Biochemist: The target is an IS30 family transposase from an unclassified Cryobacterium: MKDRPAEADDRQTPGHWAGDMIVGRYSASHIVTLVERHSRLLIAIPLPLGAKSERVIAALIDVFNKLPEPLRRTSTWDRGTEMVRHADFTAATGVPVFFCEAYSPWQRGTNENTNGLLRQYLPKSTDLNLTSATRLEEIVTELNDRPRRALKWQTPHEVYNAAVLASTA

The starting binder is a nanobody: EVQLQASGGGLVQPGGSLRLSCAASGILSRISAMSWYRQAPGKQREVVATILSTGRTLYQDSVEGRFTISRDMAKNTVYLQMNSLKPEDTAVYFCNARSRLLAGVQYWGQGTQVTVSS

Where do they meet?

Structural biologist: The structures and all changes in binding here are computed predictions, not measurements. Numbering runs sequentially along each chain, without an antibody scheme.

The site is mostly helical. The nanobody's CDR1 and CDR2 loops meet target H157, E158 and N161, while its framework residues E46 and V47 rest against target T168. CDR3 reaches target L41, K66, L136, E137 and N161, and CDR1 also touches E137.

Biochemist: What does S32V do in the binder's CDR1?

Structural biologist: Predicted binding is much weaker than for the starting design, our baseline. S32 has a backbone hydrogen bond with target H157, but the valine variant cannot be placed reliably. Valine keeps the backbone groups, so its branched side chain may be what fits poorly.

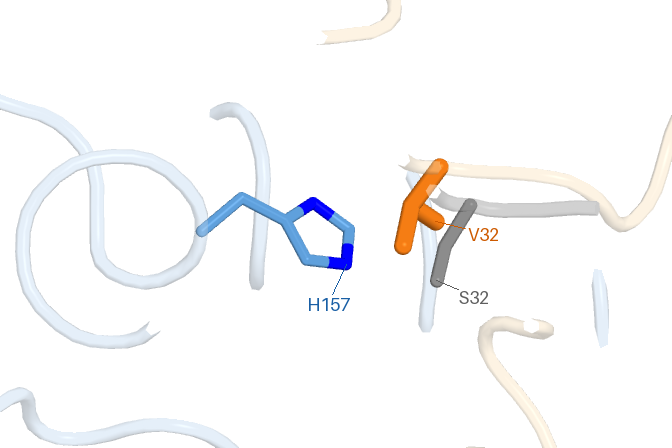
S32V is shown near target H157, with the old side chain gray, the new one orange and target residues blue. In every panel, a dashed line is a polar contact in that particular model; the text follows the consensus of the predictions, so the two can differ.

Biochemist: And R56D, in CDR2?

Structural biologist: It is predicted to be very harmful. R56 lies against target E158 and forms a salt bridge with it, whereas the variant has no dependable binding pose. Aspartate would replace that attraction with two neighboring negative charges.

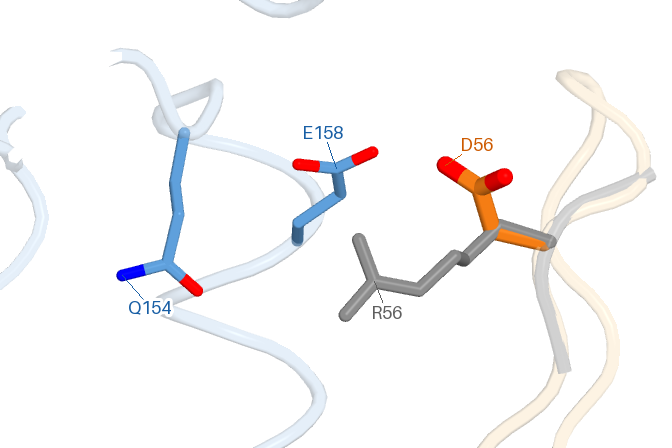
R56D is overlaid on the baseline pose beside target Q154 and E158.

Biochemist: What about L52K in the same loop?

Structural biologist: Predicted binding is far weaker. L52 nestles against target H157, E158 and N161, and with lysine no convincing complex emerges. Those polar residues also offer carbon surfaces, which a hydrophobic side chain probably covers better than a charged one.

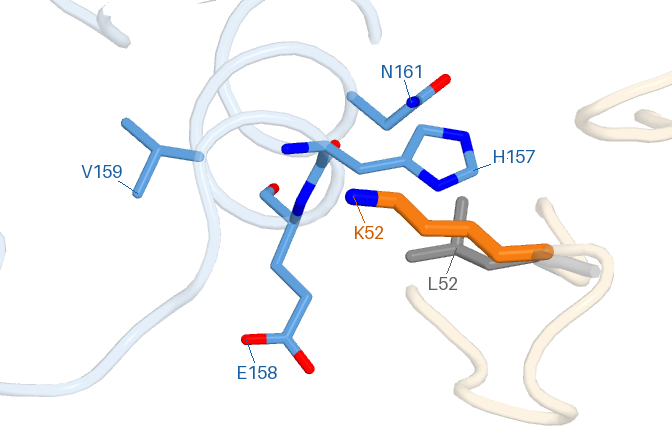
L52K is overlaid on the baseline pose among target H157, E158, V159 and N161.

Biochemist: How does R56Y fare?

Structural biologist: This mutation is predicted to be very harmful, and the binder's placement becomes uncertain. Tyrosine offers bulk and a hydroxyl but cannot reproduce the salt bridge to target E158, suggesting that the positive charge matters.

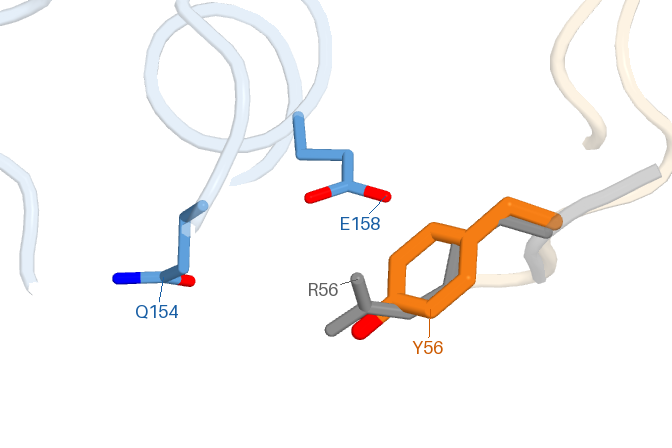
R56Y is superimposed on the baseline pose near target Q154 and E158.

Biochemist: What happens with L102P, in CDR3?

Structural biologist: Predicted binding is stronger, and this variant becomes the baseline. Leucine only grazes target I43, A44, I45 and V63, while proline sits against V63. Its compact ring may suit this hydrophobic patch and restrain the loop in a useful shape.

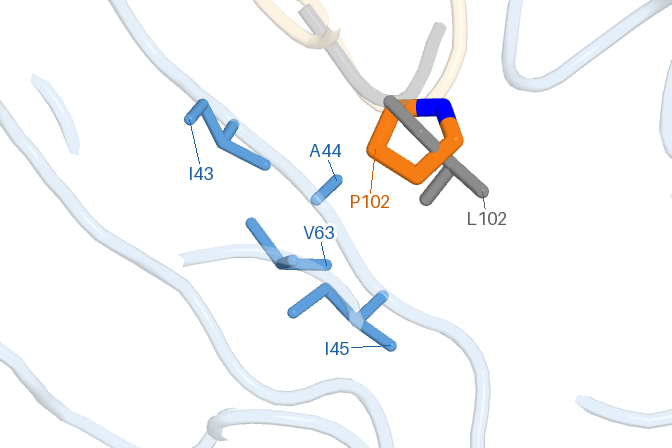
L102P appears with target I43, A44, I45 and V63.

Biochemist: And next door, L101R?

Structural biologist: Predicted binding becomes much weaker. L101 contacts target L136 and E137, but the arginine variant finds no reliable pose. Losing hydrophobic packing may cost more than a positive charge near E137 can repay.

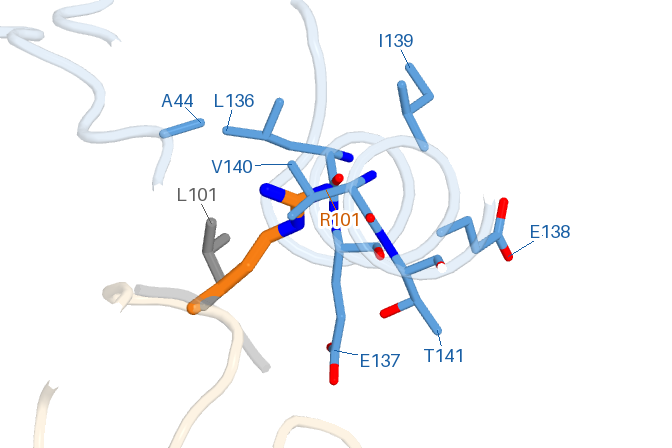
L101R is overlaid on the baseline pose near target A44, L136, E137 and V140.

Biochemist: What does R98Y do in CDR3?

Structural biologist: It is predicted to be very harmful. R98 hydrogen-bonds to target N161, and tyrosine leaves the complex without a trustworthy arrangement. A rigid ring may be unable to position its polar group as a flexible chain can.

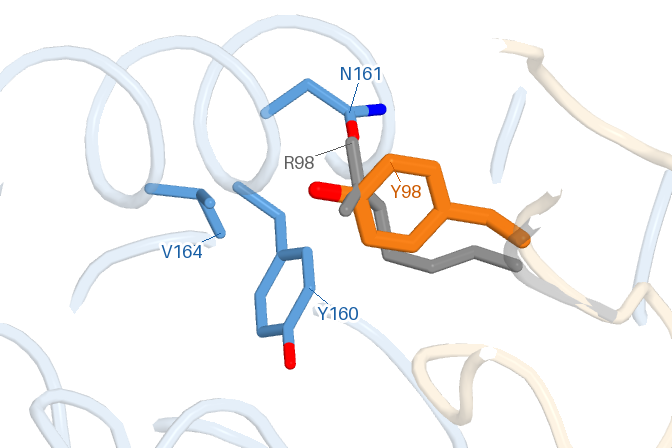
R98Y is shown with target Y160, N161 and V164.

Biochemist: How about Q106E, farther along CDR3?

Structural biologist: That is predicted to be helpful, so it joins L102P in the baseline. Both residues make a backbone-to-backbone hydrogen bond with target K66 and lean on P68. These unchanged contacts do not explain the gain, though longer-range attraction between glutamate and K66 is plausible.

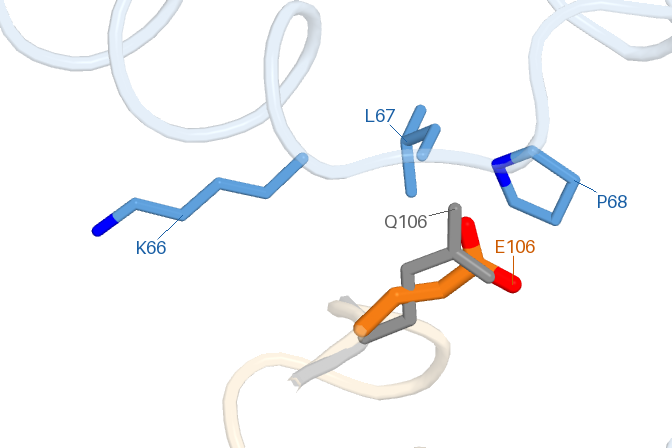
Q106E appears beside target K66, L67 and P68.

Biochemist: What follows from L101N?

Structural biologist: Predicted binding is weaker. In this baseline, leucine touches target A133, L136 and E137, while asparagine keeps only E137. Binder R30 also loses its packing against E137, and binder A103 against target I43. A polar amide seems a poor substitute on this partly hydrophobic surface.

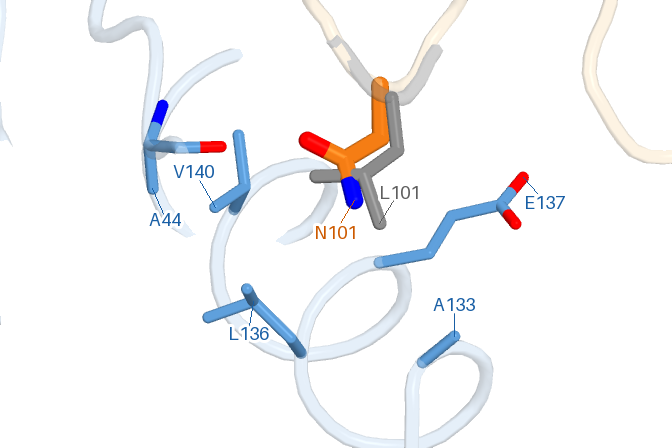
L101N is shown among target A44, A133, L136, E137 and V140.

Biochemist: And E106R?

Structural biologist: Predicted binding is far weaker. The baseline's contacts with target K66 and P68 give way to an uncertain pose. Repulsion from K66 would fit both this result and the benefit of glutamate, although arginine's size could also matter.

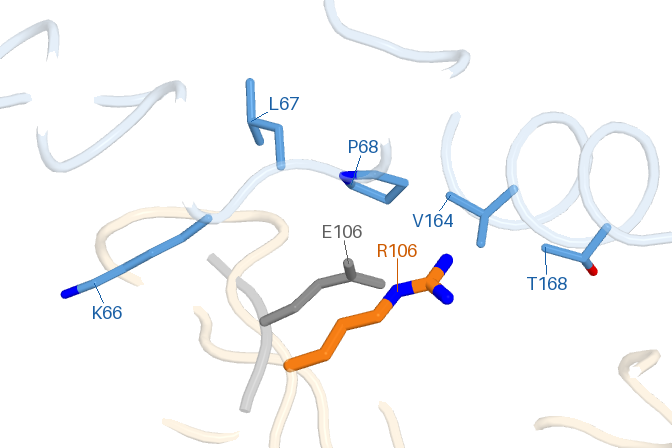
E106R appears with target K66, L67, P68, V164 and T168.

Biochemist: What is the effect of L101H?

Structural biologist: It is predicted to be very harmful. Histidine loses target A133 and L136 and only brushes E137. Binder R98 loses its hydrogen bond to target N161, and binder P102 and A103 lose their packing on target V63 and I43. New contacts, from binder Q60 to target A169 and binder R100 to target T141, do not compensate. The ring may unsettle the whole loop.

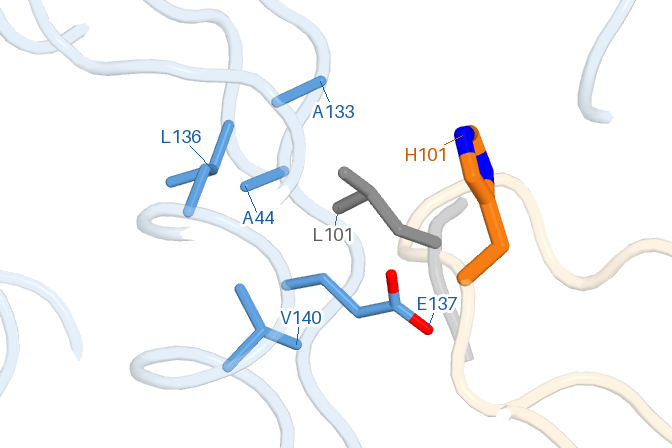
L101H is drawn with target A44, A133, L136, E137 and V140.

Biochemist: How does L101R behave now that the baseline carries Q106E?

Structural biologist: Predicted binding is weaker than the baseline's. Here arginine keeps target A133 and E137 and forms a salt bridge with E137. However, it loses L136, and binder A103 loses target I43. None of the replacements shows leucine's contact with L136, which suggests that this packing is worth more than the added charge pair.

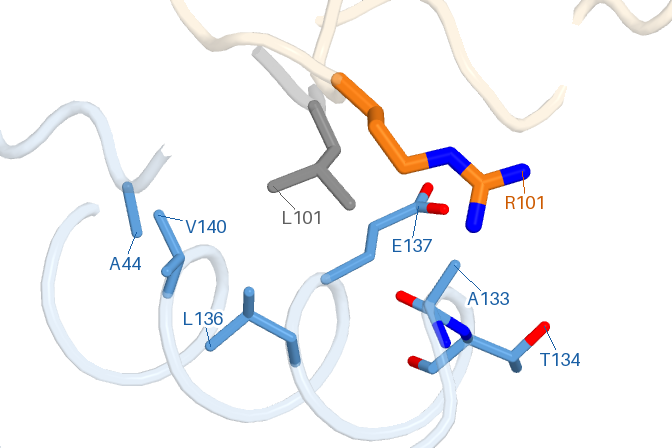
L101R is shown near target A133, T134, L136, E137 and V140.

Biochemist: Back in CDR2, what about R56I?

Structural biologist: Predicted binding is much weaker, with no reliable placement. Isoleucine cannot pair with target E158 as arginine does. Acidic, aromatic and aliphatic replacements all fare badly, pointing to a need for arginine's charge and reach.

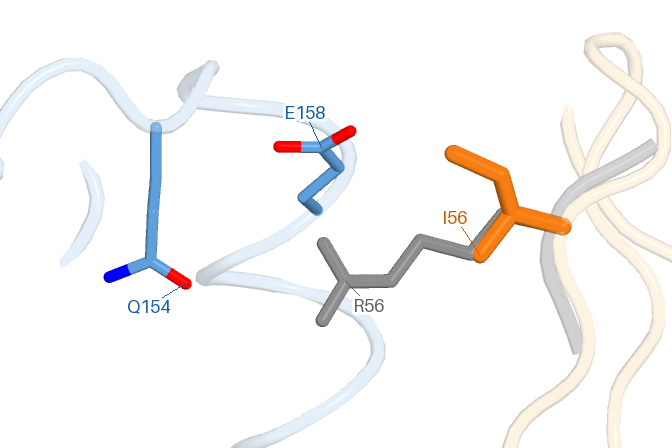
R56I is laid over the baseline pose beside target Q154 and E158.

Biochemist: What does G104R do in CDR3?

Structural biologist: The mutation is predicted to be very harmful. Glycine just skims target K66, L67, P68 and Y160, and the variant has no credible pose. There may be no room for a long side chain, or the loop may need backbone angles that favor glycine.

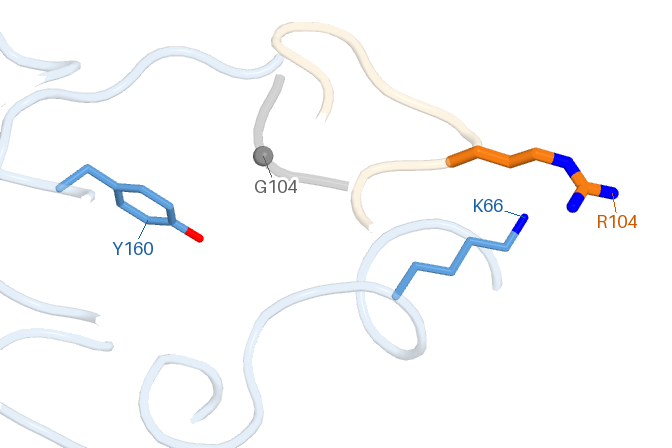
G104R is overlaid on the baseline pose near target K66 and Y160.

Biochemist: And R100L, in the same loop?

Structural biologist: Predicted binding is far weaker. R100 rests against target E137, whereas leucine makes only a glancing contact with T141. A long, positive side chain probably suits this acidic stretch of helix, even without a salt bridge.

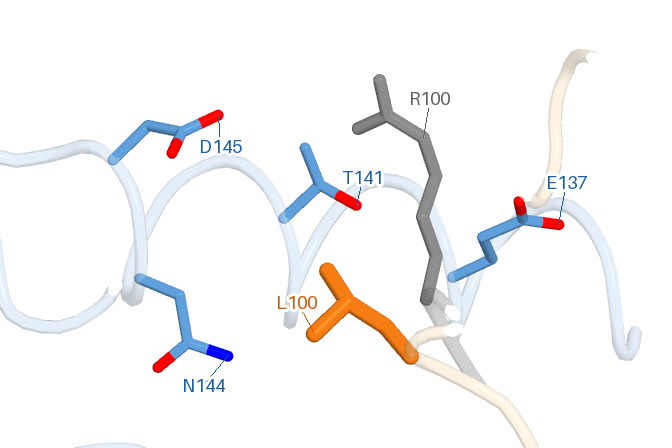
R100L appears with target E137, T141, N144 and D145.

Biochemist: How does R30S fare in CDR1?

Structural biologist: It is predicted to be harmless, with binding about the same, and the baseline keeps R30. Serine hardly reaches target E137, giving up both packing and a salt bridge. That pair seems dispensable, perhaps because binder R100 also lies against E137.

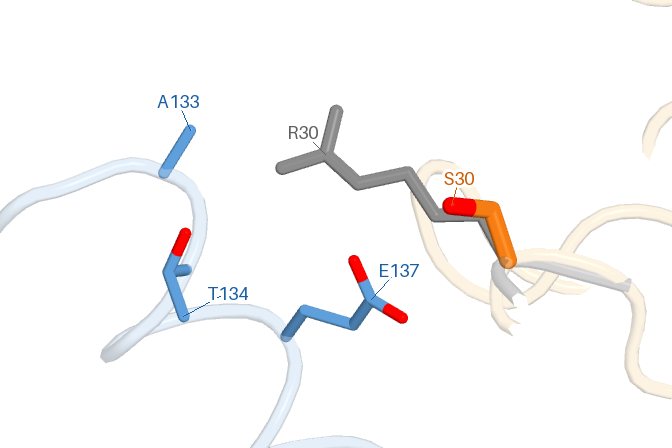
R30S is shown beside target A133, T134 and E137.

Biochemist: What about R98Q?

Structural biologist: Predicted binding is stronger, and the mutation enters the baseline. Glutamine keeps the hydrogen bond to target N161 but gives up arginine's contact with V164. Elsewhere, binder S32 gains a hydrogen bond to target H157, and binder T50 settles against N161. A smaller, flexible side chain may let the neighboring loops sit closer.

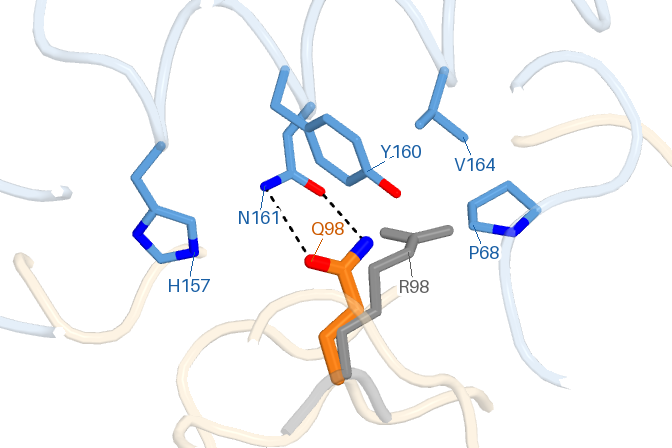
R98Q is drawn with target P68, H157, Y160, N161 and V164.

Biochemist: And L52M?

Structural biologist: Predicted binding is essentially unchanged, so the baseline keeps leucine. Methionine covers the same target residues, H157, E158 and N161, though binder S32 loses its extra hydrogen bond to H157. Set against L52K, this suggests that the position prefers an uncharged, hydrophobic side chain.

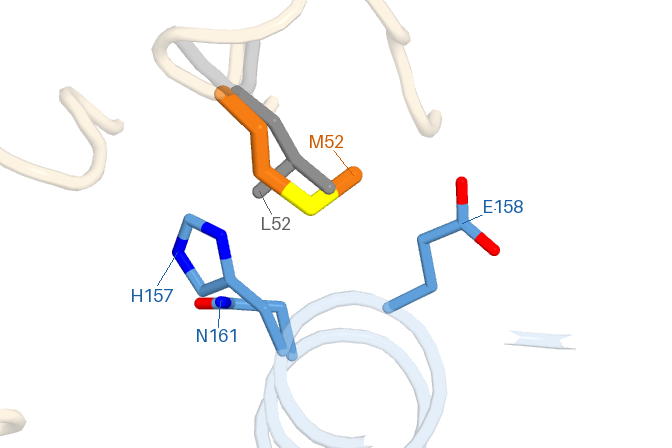
L52M appears among target H157, E158 and N161.

Biochemist: Which design is best overall?

Structural biologist: The one carrying L102P, Q106E and R98Q. Its predicted binding is much stronger than the starting design's, and its interface is modelled with confidence. Its sequence is: EVQLQASGGGLVQPGGSLRLSCAASGILSRISAMSWYRQAPGKQREVVATILSTGRTLYQDSVEGRFTISRDMAKNTVYLQMNSLKPEDTAVYFCNAQSRLPAGVEYWGQGTQVTVSS

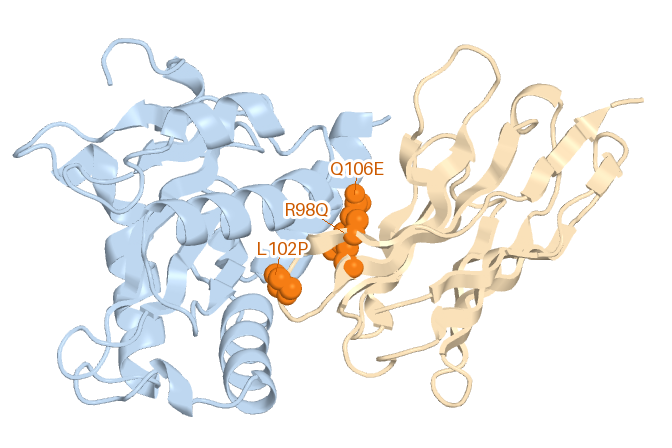
The whole final complex shows the target in pale blue, the binder in pale orange and the mutated side chains as orange spheres.

Biochemist: So what does this target want from a binder?

Structural biologist: Along the target's H157 to N161 stretch, the predictions favor a small serine at binder position 32, leucine or methionine at 52, arginine at 56 to pair with E158, and glutamine at 98 to hydrogen-bond with N161. Binder E46, V47 and L58 add contacts, but no variant tests them.

In the rest of CDR3, they favor arginine at 100 beside target E137, leucine at 101 against target L136, proline at 102 against target V63, glycine at 104, and glutamate at 106 near target K66.

They disfavor valine at binder position 32, tyrosine at 98, polar replacements at 101, removing arginine from 56 or 100, and adding positive charge at 52, 104 or 106. Each salt bridge needs judging in its setting: the one from R56 appears important, the one from R30 appears expendable, and one from R101 does not make up for losing leucine.